Student: The target is a DUF4174 domain-containing protein from Agarivorans: MKQVIAAMLLSISGVAMSYPLDSDYWAHRSVLFFAPQQDHAVEQFLADEMRYRCQIQERDLVVVVMTPQQALGKTGPVASHGVSYLRDKYKVEDNKHIAVLIGKDGHEKHRWGATTNWQEVFEIIDAMPMRKQEMLNNTSVCSA

The starting antibody Fv is: VH: DVQLQESGPSLVKPSQTLSLTCSVTGDSITSNSWSWIRKFPGNRLEYMGYVDLSGDTYYNPSLKSRISITRDTSKNQYYLDLNSVTTEDTATYYCANGLGSYWGQGTLVTVSA VL: DIVLTQSPATLSVTPGNSVSLSCRASQSVDFLLHWYQQKSHESPRLLIKYTDKLMSGIPSRFSGSGSGTDFTLSINSVETEDFGMYFCQQRLGISSTFGGGTKLEIK

The predicted pose of the binder on its target:
């Protein structure tokens, strides 16, 4: 399915590339971390992603760092016009660190600044109705 | 254990600035987000705003021209300044963490000539 | 702003009976609805966060339900310590509002 993106290059491909990538609706949750530049806050966020990778993955959470120069993180590249679109959609100011938690329904659930409280993020995700259903049939494989 | 304590004047004259301090013990001010909430006579609660872990502030739009929330990480305190007060600002003011799981005891501030 | 309307304004109950308190939002707040109790001369106490997550130390007779615009706080077998004010709060995005409250009093 992921490699079939090229087969969907019809007139709606721009819509399919808009975040939350509409073709991925229901597939994952997201944290979009907007930063004015690749700085210490970005480095800390990426280090945290590695530290909490198991908890992030078991929640179907995709993290993306977006700076004016590039998109970083585990998802594939986001075109520069996609970054501008997402900034407009979530009303993210330039020159600030803003992180936005988005559910599988594409709606914003929470936002914060440069420093992420991952315990709080996971707690919000685990309160989502769809996440509760997922947890009923799945055993956590993370040790903490 | 996390504890919050409000301090400041109990009486403020109209047109002046109401200034309050919240002292936090048992947690670092940079490890949480911190809010100001007030309760009017008649039991109506109003969320005034908060400062997040990075020091960014978010304000109730109804107060946006008059409110300032700041913090001092070296004193482990955060502050409320409310400018140009009127008698309608008479309330009990609470500090709380962002999740609302810890609250101060509240401090009554009366605005009267 | 999202307006939260709580009903009834006052609810009189005999201890041992069960009650339900209503909170209705002017627009969807998803699951991001929280409940507080405030007894006389005390600070608010968070009972339930995110619609139905009971806070540690809160008796299991308290429960929450709902979604979107309609939310309920239920108290099974009310005890004398439960009397006081109850408030709902929404925290969608960076804006937050409280409901007007329900006073739970002895019948």
């Amino acid at each position: 399915m992921k490699q079939v993106i090229a087969a969907m290059l019809l007139s709606i491909s721009g819509v399919a590339m808009s975040y939350p990538l509409d073709s991925d609706y229901w597939a994952h949750r997201s944290v979009l971390f907007f930063a004015p530049q690749q700085d210490h806050a970005v480095e800390q966020f990426l280090a945290d992603e590695m530290r909490y990778r198991c908890q992030i993955q078991e929640r179907d959470l995709v993290v993306v760092v977006m700076t004016p120069q590039q998109a970083l993180g585990k998802t594939g590249p986001v075109a520069s016009h996609g970054v501008s679109y997402l900034r407009d959609k979530y009303k993210v100011e330039d020159n600030k660190h803003i992180a936005v938690l988005i559910g599988k329904d594409g709606h914003e659930k929470h936002r914060w600044g440069a420093t992420t409280n991952w315990q709080e993020v996971f707690e919000i995700i685990d309160a989502m109705p769809m996440r509760k259903q997922e947890m009923l049939n799945n055993t956590s494989v993370c040790s903490a | 254990d996390v504890q919050l304590q409000e301090s400041g004047p109990s009486l403020v004259k109209p047109s002046q600035t109401l200034s309050l301090t919240c002292s936090v013990t048992g947690d670092s001010i940079t490890s949480n987000s911190w809010s100001w909430i007030r309760k009017f006579p008649g039991n109506r609660l109003e969320y005034m705003g908060y400062v997040d872990l990075s020091g960014d502030t978010y304000y109730n739009p109804s107060l946006k021209s008059r409110i300032s929330i700041t913090r001092d990480t070296s004193k482990n305190q955060y502050y409320l300044d409310l400018n140009s007060v009127t008698t309608e600002d008479t309330a009990t003011y609470y500090c709380a963490n962002g999740l609302g799981s810890y609250w101060g005891q509240g401090t009554l501030v009366t605005v009267s000539a | 702003d999202i307006v939260l309307t709580q009903s009834p304004a006052t609810l009189s109950v005999t201890p041992g009976n069960s009650v339900s308190l209503s909170c209705r939002a002017s627009q969807s707040v998803d699951f991001l609805l929280h409940w507080y109790q405030q007894k006389s001369h005390e600070s608010p106490r968070l009972l339930i966060k995110y619609t139905d997550k009971l806070m540690s130390g809160i008796p299991s007779r308290f429960s929450g339900s709902g979604s979107g615009t309609d939310f309920t706080l239920s108290i099974n077998s009310v005890e004398t310590e439960d009397f006081g004010m109850y408030f709902c709060q929404q925290r969608l995005g960076i804006s937050s509002t409280f409901g007007g409250g329900t006073k739970l009093e002895i019948k």

Tutor: All structures and outcomes here are computed rather than measured, so real binding may differ.

Student: Numbering runs sequentially along each chain, with H: and L: marking the antibody's heavy and light chains and target residues left unprefixed. How does the first candidate, H:D52→E/H:L53→R, fare?

Tutor: Predicted binding is essentially unchanged, so the starting design stays. In CDR-H2, H:E52 keeps the aspartate's hydrogen bond to the G113 backbone. H:R53 still touches N117 and adds a salt bridge to E120, but gives up the leucine's contact with T115, while H:S54 stops resting against A114. The gains and losses may cancel.

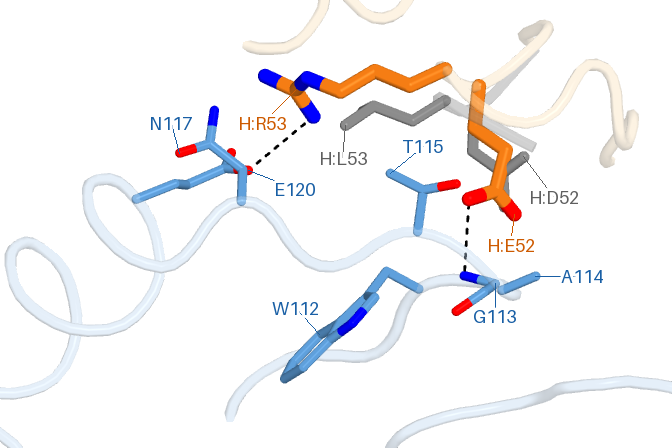
H:D52→E/H:L53→R near G113, T115, N117 and E120, with old side chains gray, new ones orange and target residues blue. These views use one predicted model apiece and draw its polar contacts as dashes; the text counts only contacts that most of the models share.

Student: What about L:D52→W, in CDR-L2?

Tutor: The predicted effect is neutral, and the substitution is not kept. The aspartate forms a salt bridge with K132. Tryptophan instead lies against K132 and A127 and hydrogen-bonds to the A127 backbone, apparently an even trade.

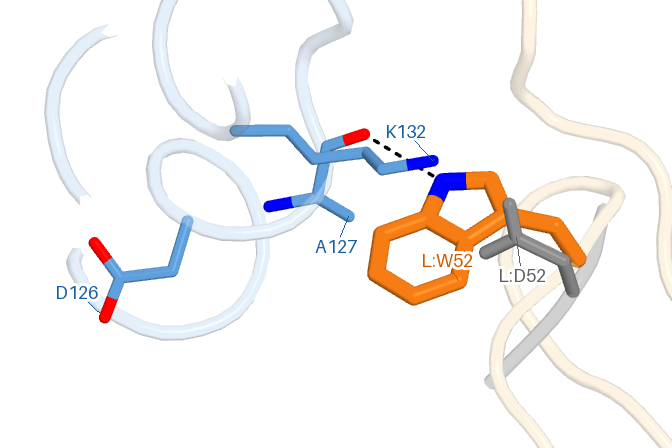
L:D52→W beside target residues D126, A127 and K132.

Student: And H:L53→M/H:G98→R?

Tutor: This candidate is predicted to bind better and becomes the best design so far. Methionine covers T115 and N117, as leucine does. In CDR-H3, the glycine has no steady contact, whereas H:R98 hydrogen-bonds to the backbone of R111, in a target strand. Elsewhere, L:D30 settles against K109 and H:S54 loses its packing with A114. The new hydrogen bond is a plausible cause, but neither substitution is tested alone.

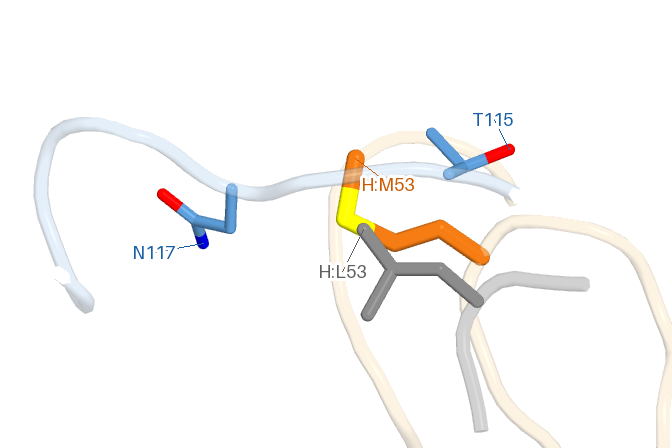
H:L53→M with target residues T115 and N117.

Student: Building on that, what does H:Y58→H/L:F31→L do?

Tutor: Predicted binding is greatly reduced, so both are dropped. In CDR-L1, L:F31 spreads across K109, I124, A127 and M128. Leucine keeps only A127 from that patch, adding a backbone hydrogen bond there and a contact with K132, and L:L32 loses K109. H:H58 meets W112 more closely than the tyrosine does, and H:S54 and H:R98 gain hydrogen bonds. Those gains may be too little to replace the aromatic ring's coverage of a largely nonpolar surface.

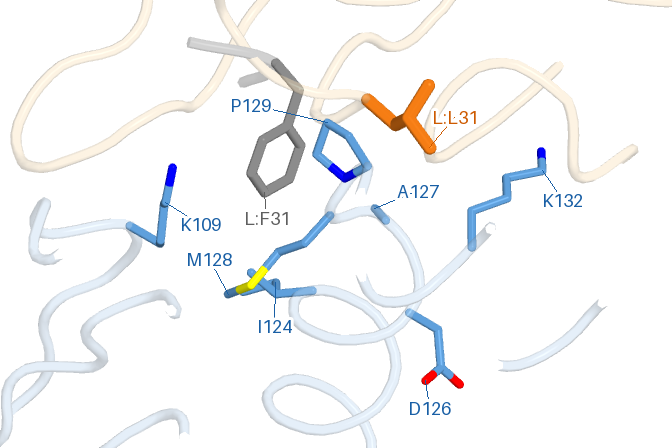
L:F31→L among target residues K109, I124, A127, M128 and K132.

Student: What happens with the framework substitution L:K49→I?

Tutor: It is predicted to destabilize the complex, so lysine stays. L:K49 forms a salt bridge with E123 on a target helix, while the shorter, uncharged isoleucine hardly reaches it. This suggests that the charge pair matters, even though it comes from outside the CDRs.

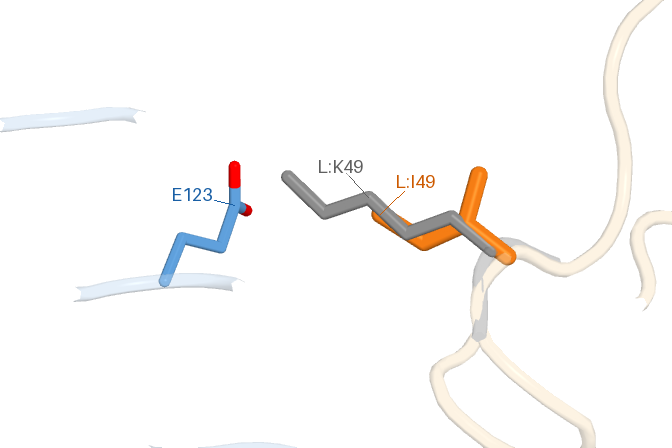
L:K49→I next to target residue E123.

Student: How about L:D30→E/L:Y50→N?

Tutor: The predicted effect is strongly negative, and neither is kept. In the best design so far, L:D30 pairs with K109 while sitting near the like-charged D105, and L:Y50 lies over I124 and A127. The candidate cannot be placed reliably on the target, so its contacts are unknown. A small polar asparagine would probably cover those nonpolar residues poorly, though the longer glutamate may also contribute.

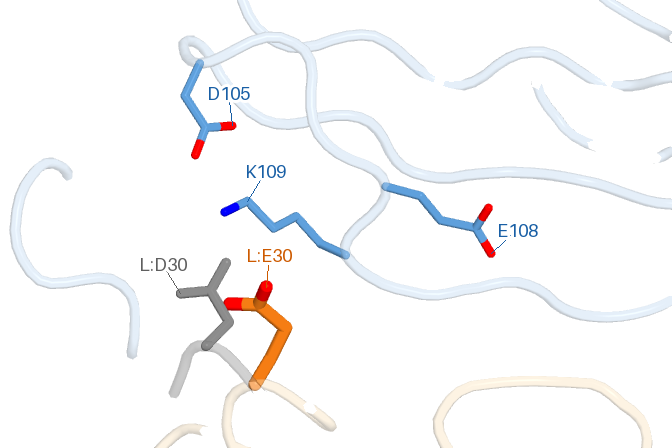
L:D30→E with target residues D105, E108 and K109.

Student: And H:R98→K/L:Y50→E?

Tutor: This pair is predicted to bind far worse and is discarded. No dependable arrangement of the complex emerges. Lysine may not reproduce the arginine's hydrogen bond to the R111 backbone, and glutamate replaces the ring over I124 and A127 with a negative charge near E123. Either could be responsible.

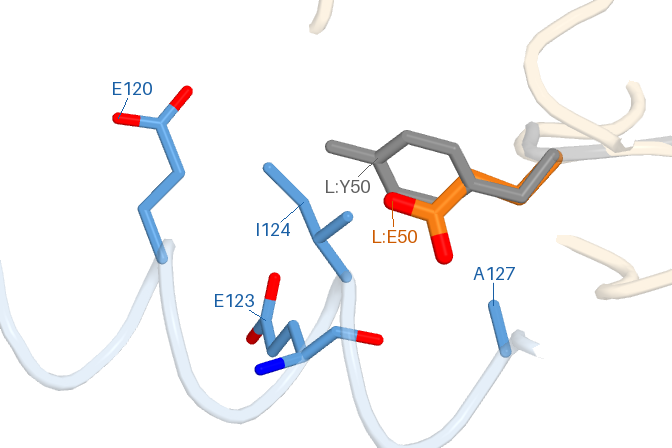
L:Y50→E laid onto the earlier design's pose, near E120, E123, I124 and A127.

Student: What comes of H:S54→Y/L:L32→E?

Tutor: Predicted binding is sharply reduced, so the design stays as it is. H:S54 only grazes A114 and T115, and L:L32 leans against K109. Glutamate might seem a natural partner for that lysine, but the prediction settles on no clear binding geometry. The tyrosine may be too bulky, or a charge may be costly in the leucine's place.

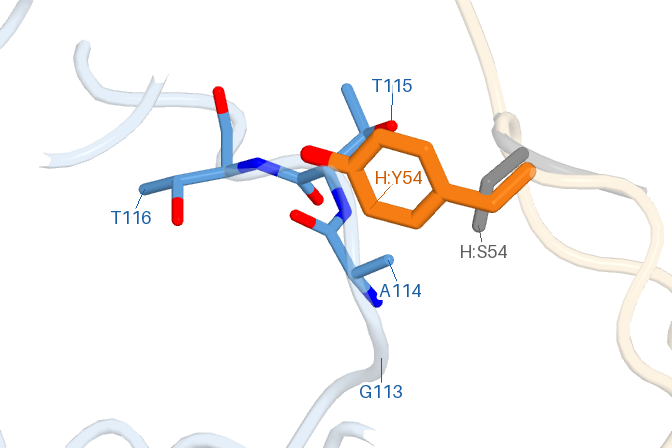
H:S54→Y overlaid on the earlier design's pose, beside G113, A114 and T115.

Student: What does L:F31→L/L:L32→I give?

Tutor: A negative predicted effect, so it is set aside. L:L31 again trades K109, I124 and M128 for K132 and a backbone hydrogen bond with A127. L:I32 leaves K109 and only brushes I124 and A127. The antibody shifts, gaining heavy-chain contacts with A114 and R111, while L:D30 loses its packing against K109. Staying hydrophobic seems insufficient here, and shape probably matters too.

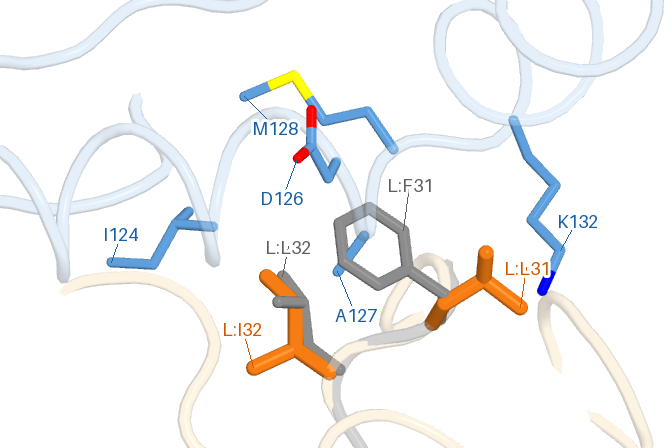
L:F31→L/L:L32→I near I124, A127, M128 and K132, with the old binder laid onto the new pose.

Student: And H:D52→A/L:F31→L?

Tutor: It is predicted to destabilize the complex severely and is not carried forward. H:D52 has only light contact with G113 and A114 at this stage, whereas L:F31 is extensively engaged. The candidate's placement is too uncertain to read new contacts. Losing the phenylalanine is a recurring suspect, but it always comes with another substitution.

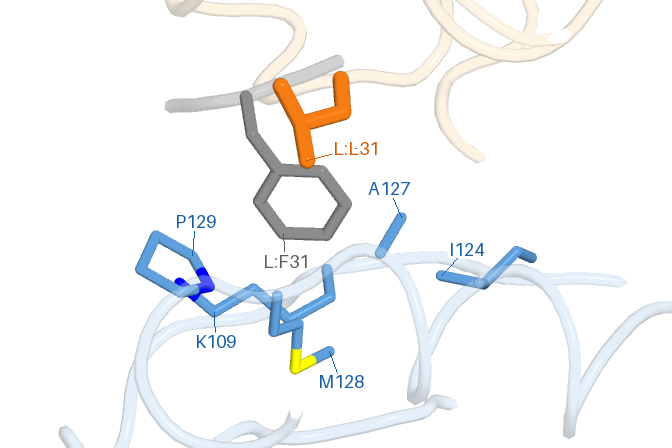
L:F31→L with target residues K109, I124, A127, M128 and P129.

Student: How does L:D30→S/L:F31→Y fare?

Tutor: It is predicted to bind much worse, so both original residues remain. Serine cannot form the salt bridge to K109, and tyrosine brings a polar hydroxyl to the ring that covers I124, A127 and M128. Both explanations are tentative, because the modelled complex is unreliable.

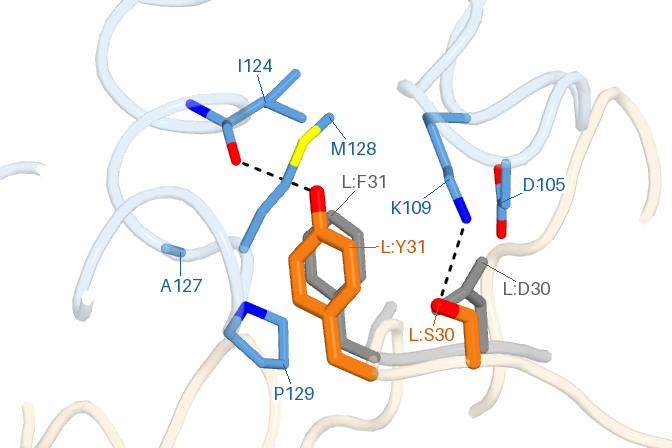
L:D30→S/L:F31→Y near target residues D105, K109, I124 and M128.

Student: What about H:D52→Q/L:L32→F?

Tutor: Predicted binding is reduced, and the pair is dropped. H:Q52 turns a faint contact into a hydrogen bond with the G113 backbone, and L:F32 reaches I124 as well as K109. The antibody also shifts: H:L99 meets E120, and L:D30 moves away from D105 but loses its packing with K109. Much of this looks favorable, so the contacts do not readily explain the result.

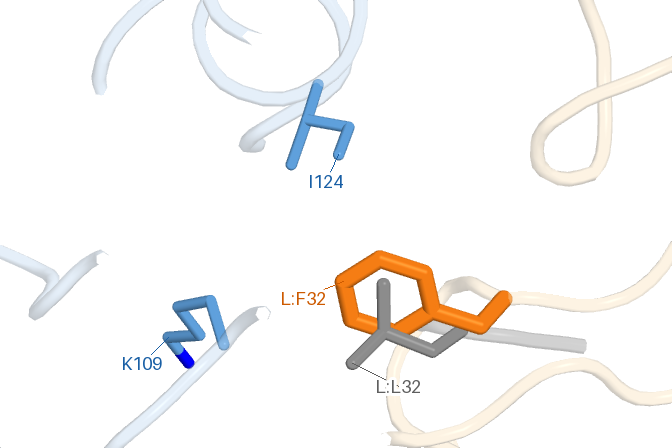
L:L32→F beside target residues K109 and I124.

Student: And H:M53→H alone?

Tutor: The predicted effect is negative, so methionine stays. It lies along T115 and N117, whereas histidine only skims T115. Leucine, methionine and arginine all reach N117, which suggests that this target loop suits a side chain with an aliphatic stretch better than a compact polar ring.

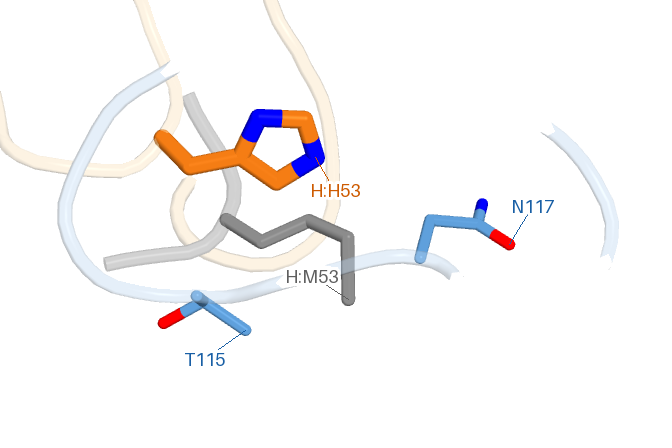
H:M53→H with target residues T115 and N117.

Student: What does L:K53→M/L:I94→D do?

Tutor: Predicted binding is improved, making this the best design so far. L:K53, paired with E123 in the starting design, has no steady contact by now, and methionine finds nonpolar contact with A127. In CDR-L3, L:D94 rests against R111 as isoleucine does. Its negative charge may suit that arginine, although no salt bridge appears. L:G93 also gains a backbone-to-backbone hydrogen bond with K109, and H:L99 contacts E120. The credit cannot be divided between the substitutions.

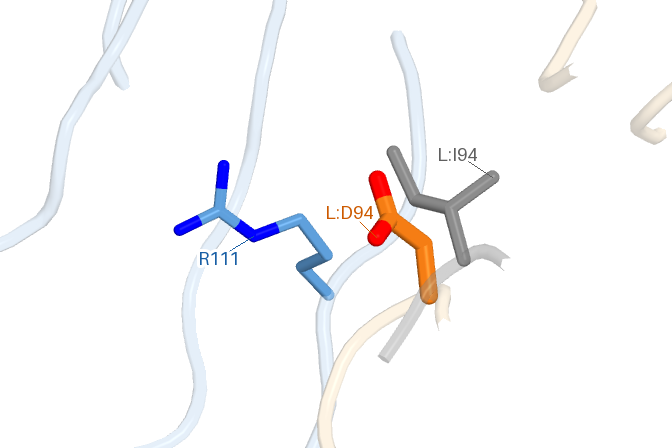
L:I94→D next to target residue R111.

Student: What is the effect of L:R91→A?

Tutor: Predicted binding is about the same, and arginine is retained. Either residue at this CDR-L3 position makes only glancing contact with K109, so the side chain seems to contribute little. H:L99 loses its contact with E120 at no evident cost.

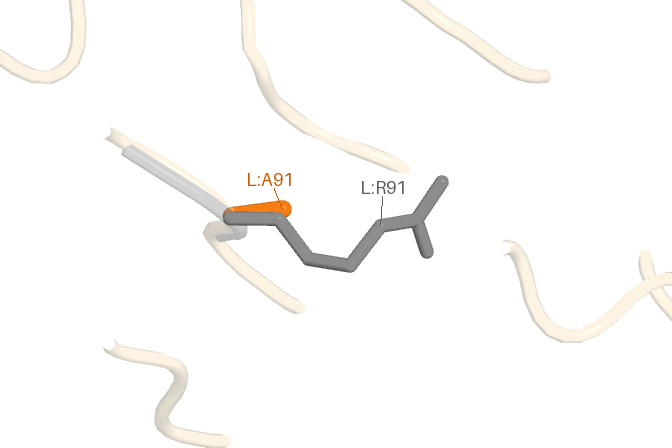
L:R91→A, with no target residue close enough to be drawn.

Student: And H:D56→R?

Tutor: It is predicted to stabilize the complex and joins the best design so far. The CDR-H2 aspartate sits at the fringe of H97, G113 and A114. Arginine extends to lie against I98 and G113, and L:K49 fits more closely against E123. The arginine forms no salt bridge, so its reach may be what helps, though the charge reversal could also matter.

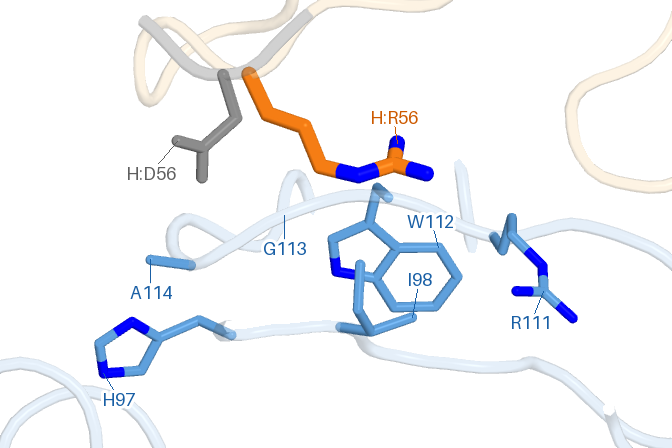
H:D56→R among target residues H97, I98, G113 and A114.

Student: How about L:G93→S?

Tutor: Predicted binding is effectively unchanged, so glycine remains. Serine preserves the backbone hydrogen bond with K109 and adds both packing and a hydrogen bond with E108. However, H:R98 loses a hydrogen bond to H110 and H:L99 loses E120, which may offset the local gain.

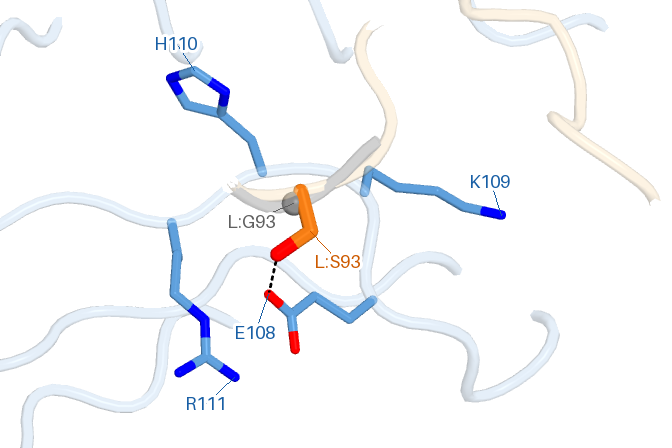
L:G93→S beside target residues E108, K109 and H110.

Student: Which design is best overall?

Tutor: The one carrying H:L53→M/H:D56→R/H:G98→R/L:K53→M/L:I94→D. It is predicted to bind far better than the start, with a confidently modelled interface: VH: DVQLQESGPSLVKPSQTLSLTCSVTGDSITSNSWSWIRKFPGNRLEYMGYVDMSGRTYYNPSLKSRISITRDTSKNQYYLDLNSVTTEDTATYYCANRLGSYWGQGTLVTVSA VL: DIVLTQSPATLSVTPGNSVSLSCRASQSVDFLLHWYQQKSHESPRLLIKYTDMLMSGIPSRFSGSGSGTDFTLSINSVETEDFGMYFCQQRLGDSSTFGGGTKLEIK

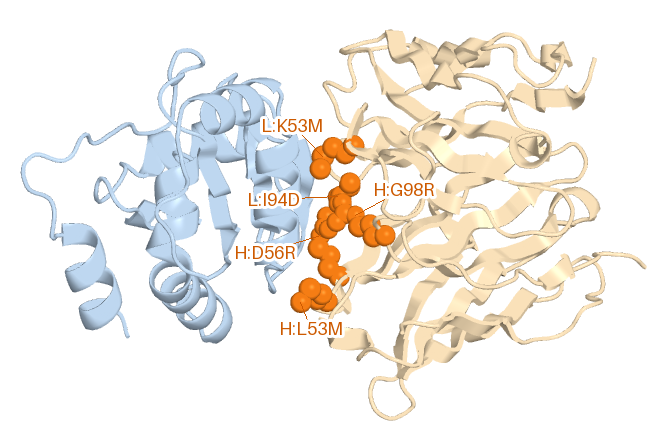
The whole final complex, with the target pale blue, the binder pale orange and side chains that differ from the start as orange spheres.

Student: So what does this target want from a binder?

Tutor: The predictions favor aromatic cover over the patch around I124 and A127, supplied by L:F31 and L:Y50, with nonpolar L:M53 alongside. Complementary charges flank it: L:K49 pairs with E123, and L:D30 with K109, which L:L32 also touches. Along the target's strand, they favor hydrogen bonds from H:R98 to H110 and the R111 backbone, with L:D94 against R111. In CDR-H2, they favor long, flexible side chains, with H:M53 at T115 and N117 and H:R56 at I98 and G113.

Single substitutions argue against isoleucine in place of L:K49 and histidine in place of H:M53. The predictions also discourage disturbing L:D30, L:F31, L:L32 or L:Y50, even conservatively, though that evidence comes entirely from paired substitutions. Extra contacts alone do not ensure better predicted binding, so each needs weighing against what the rest of the interface loses.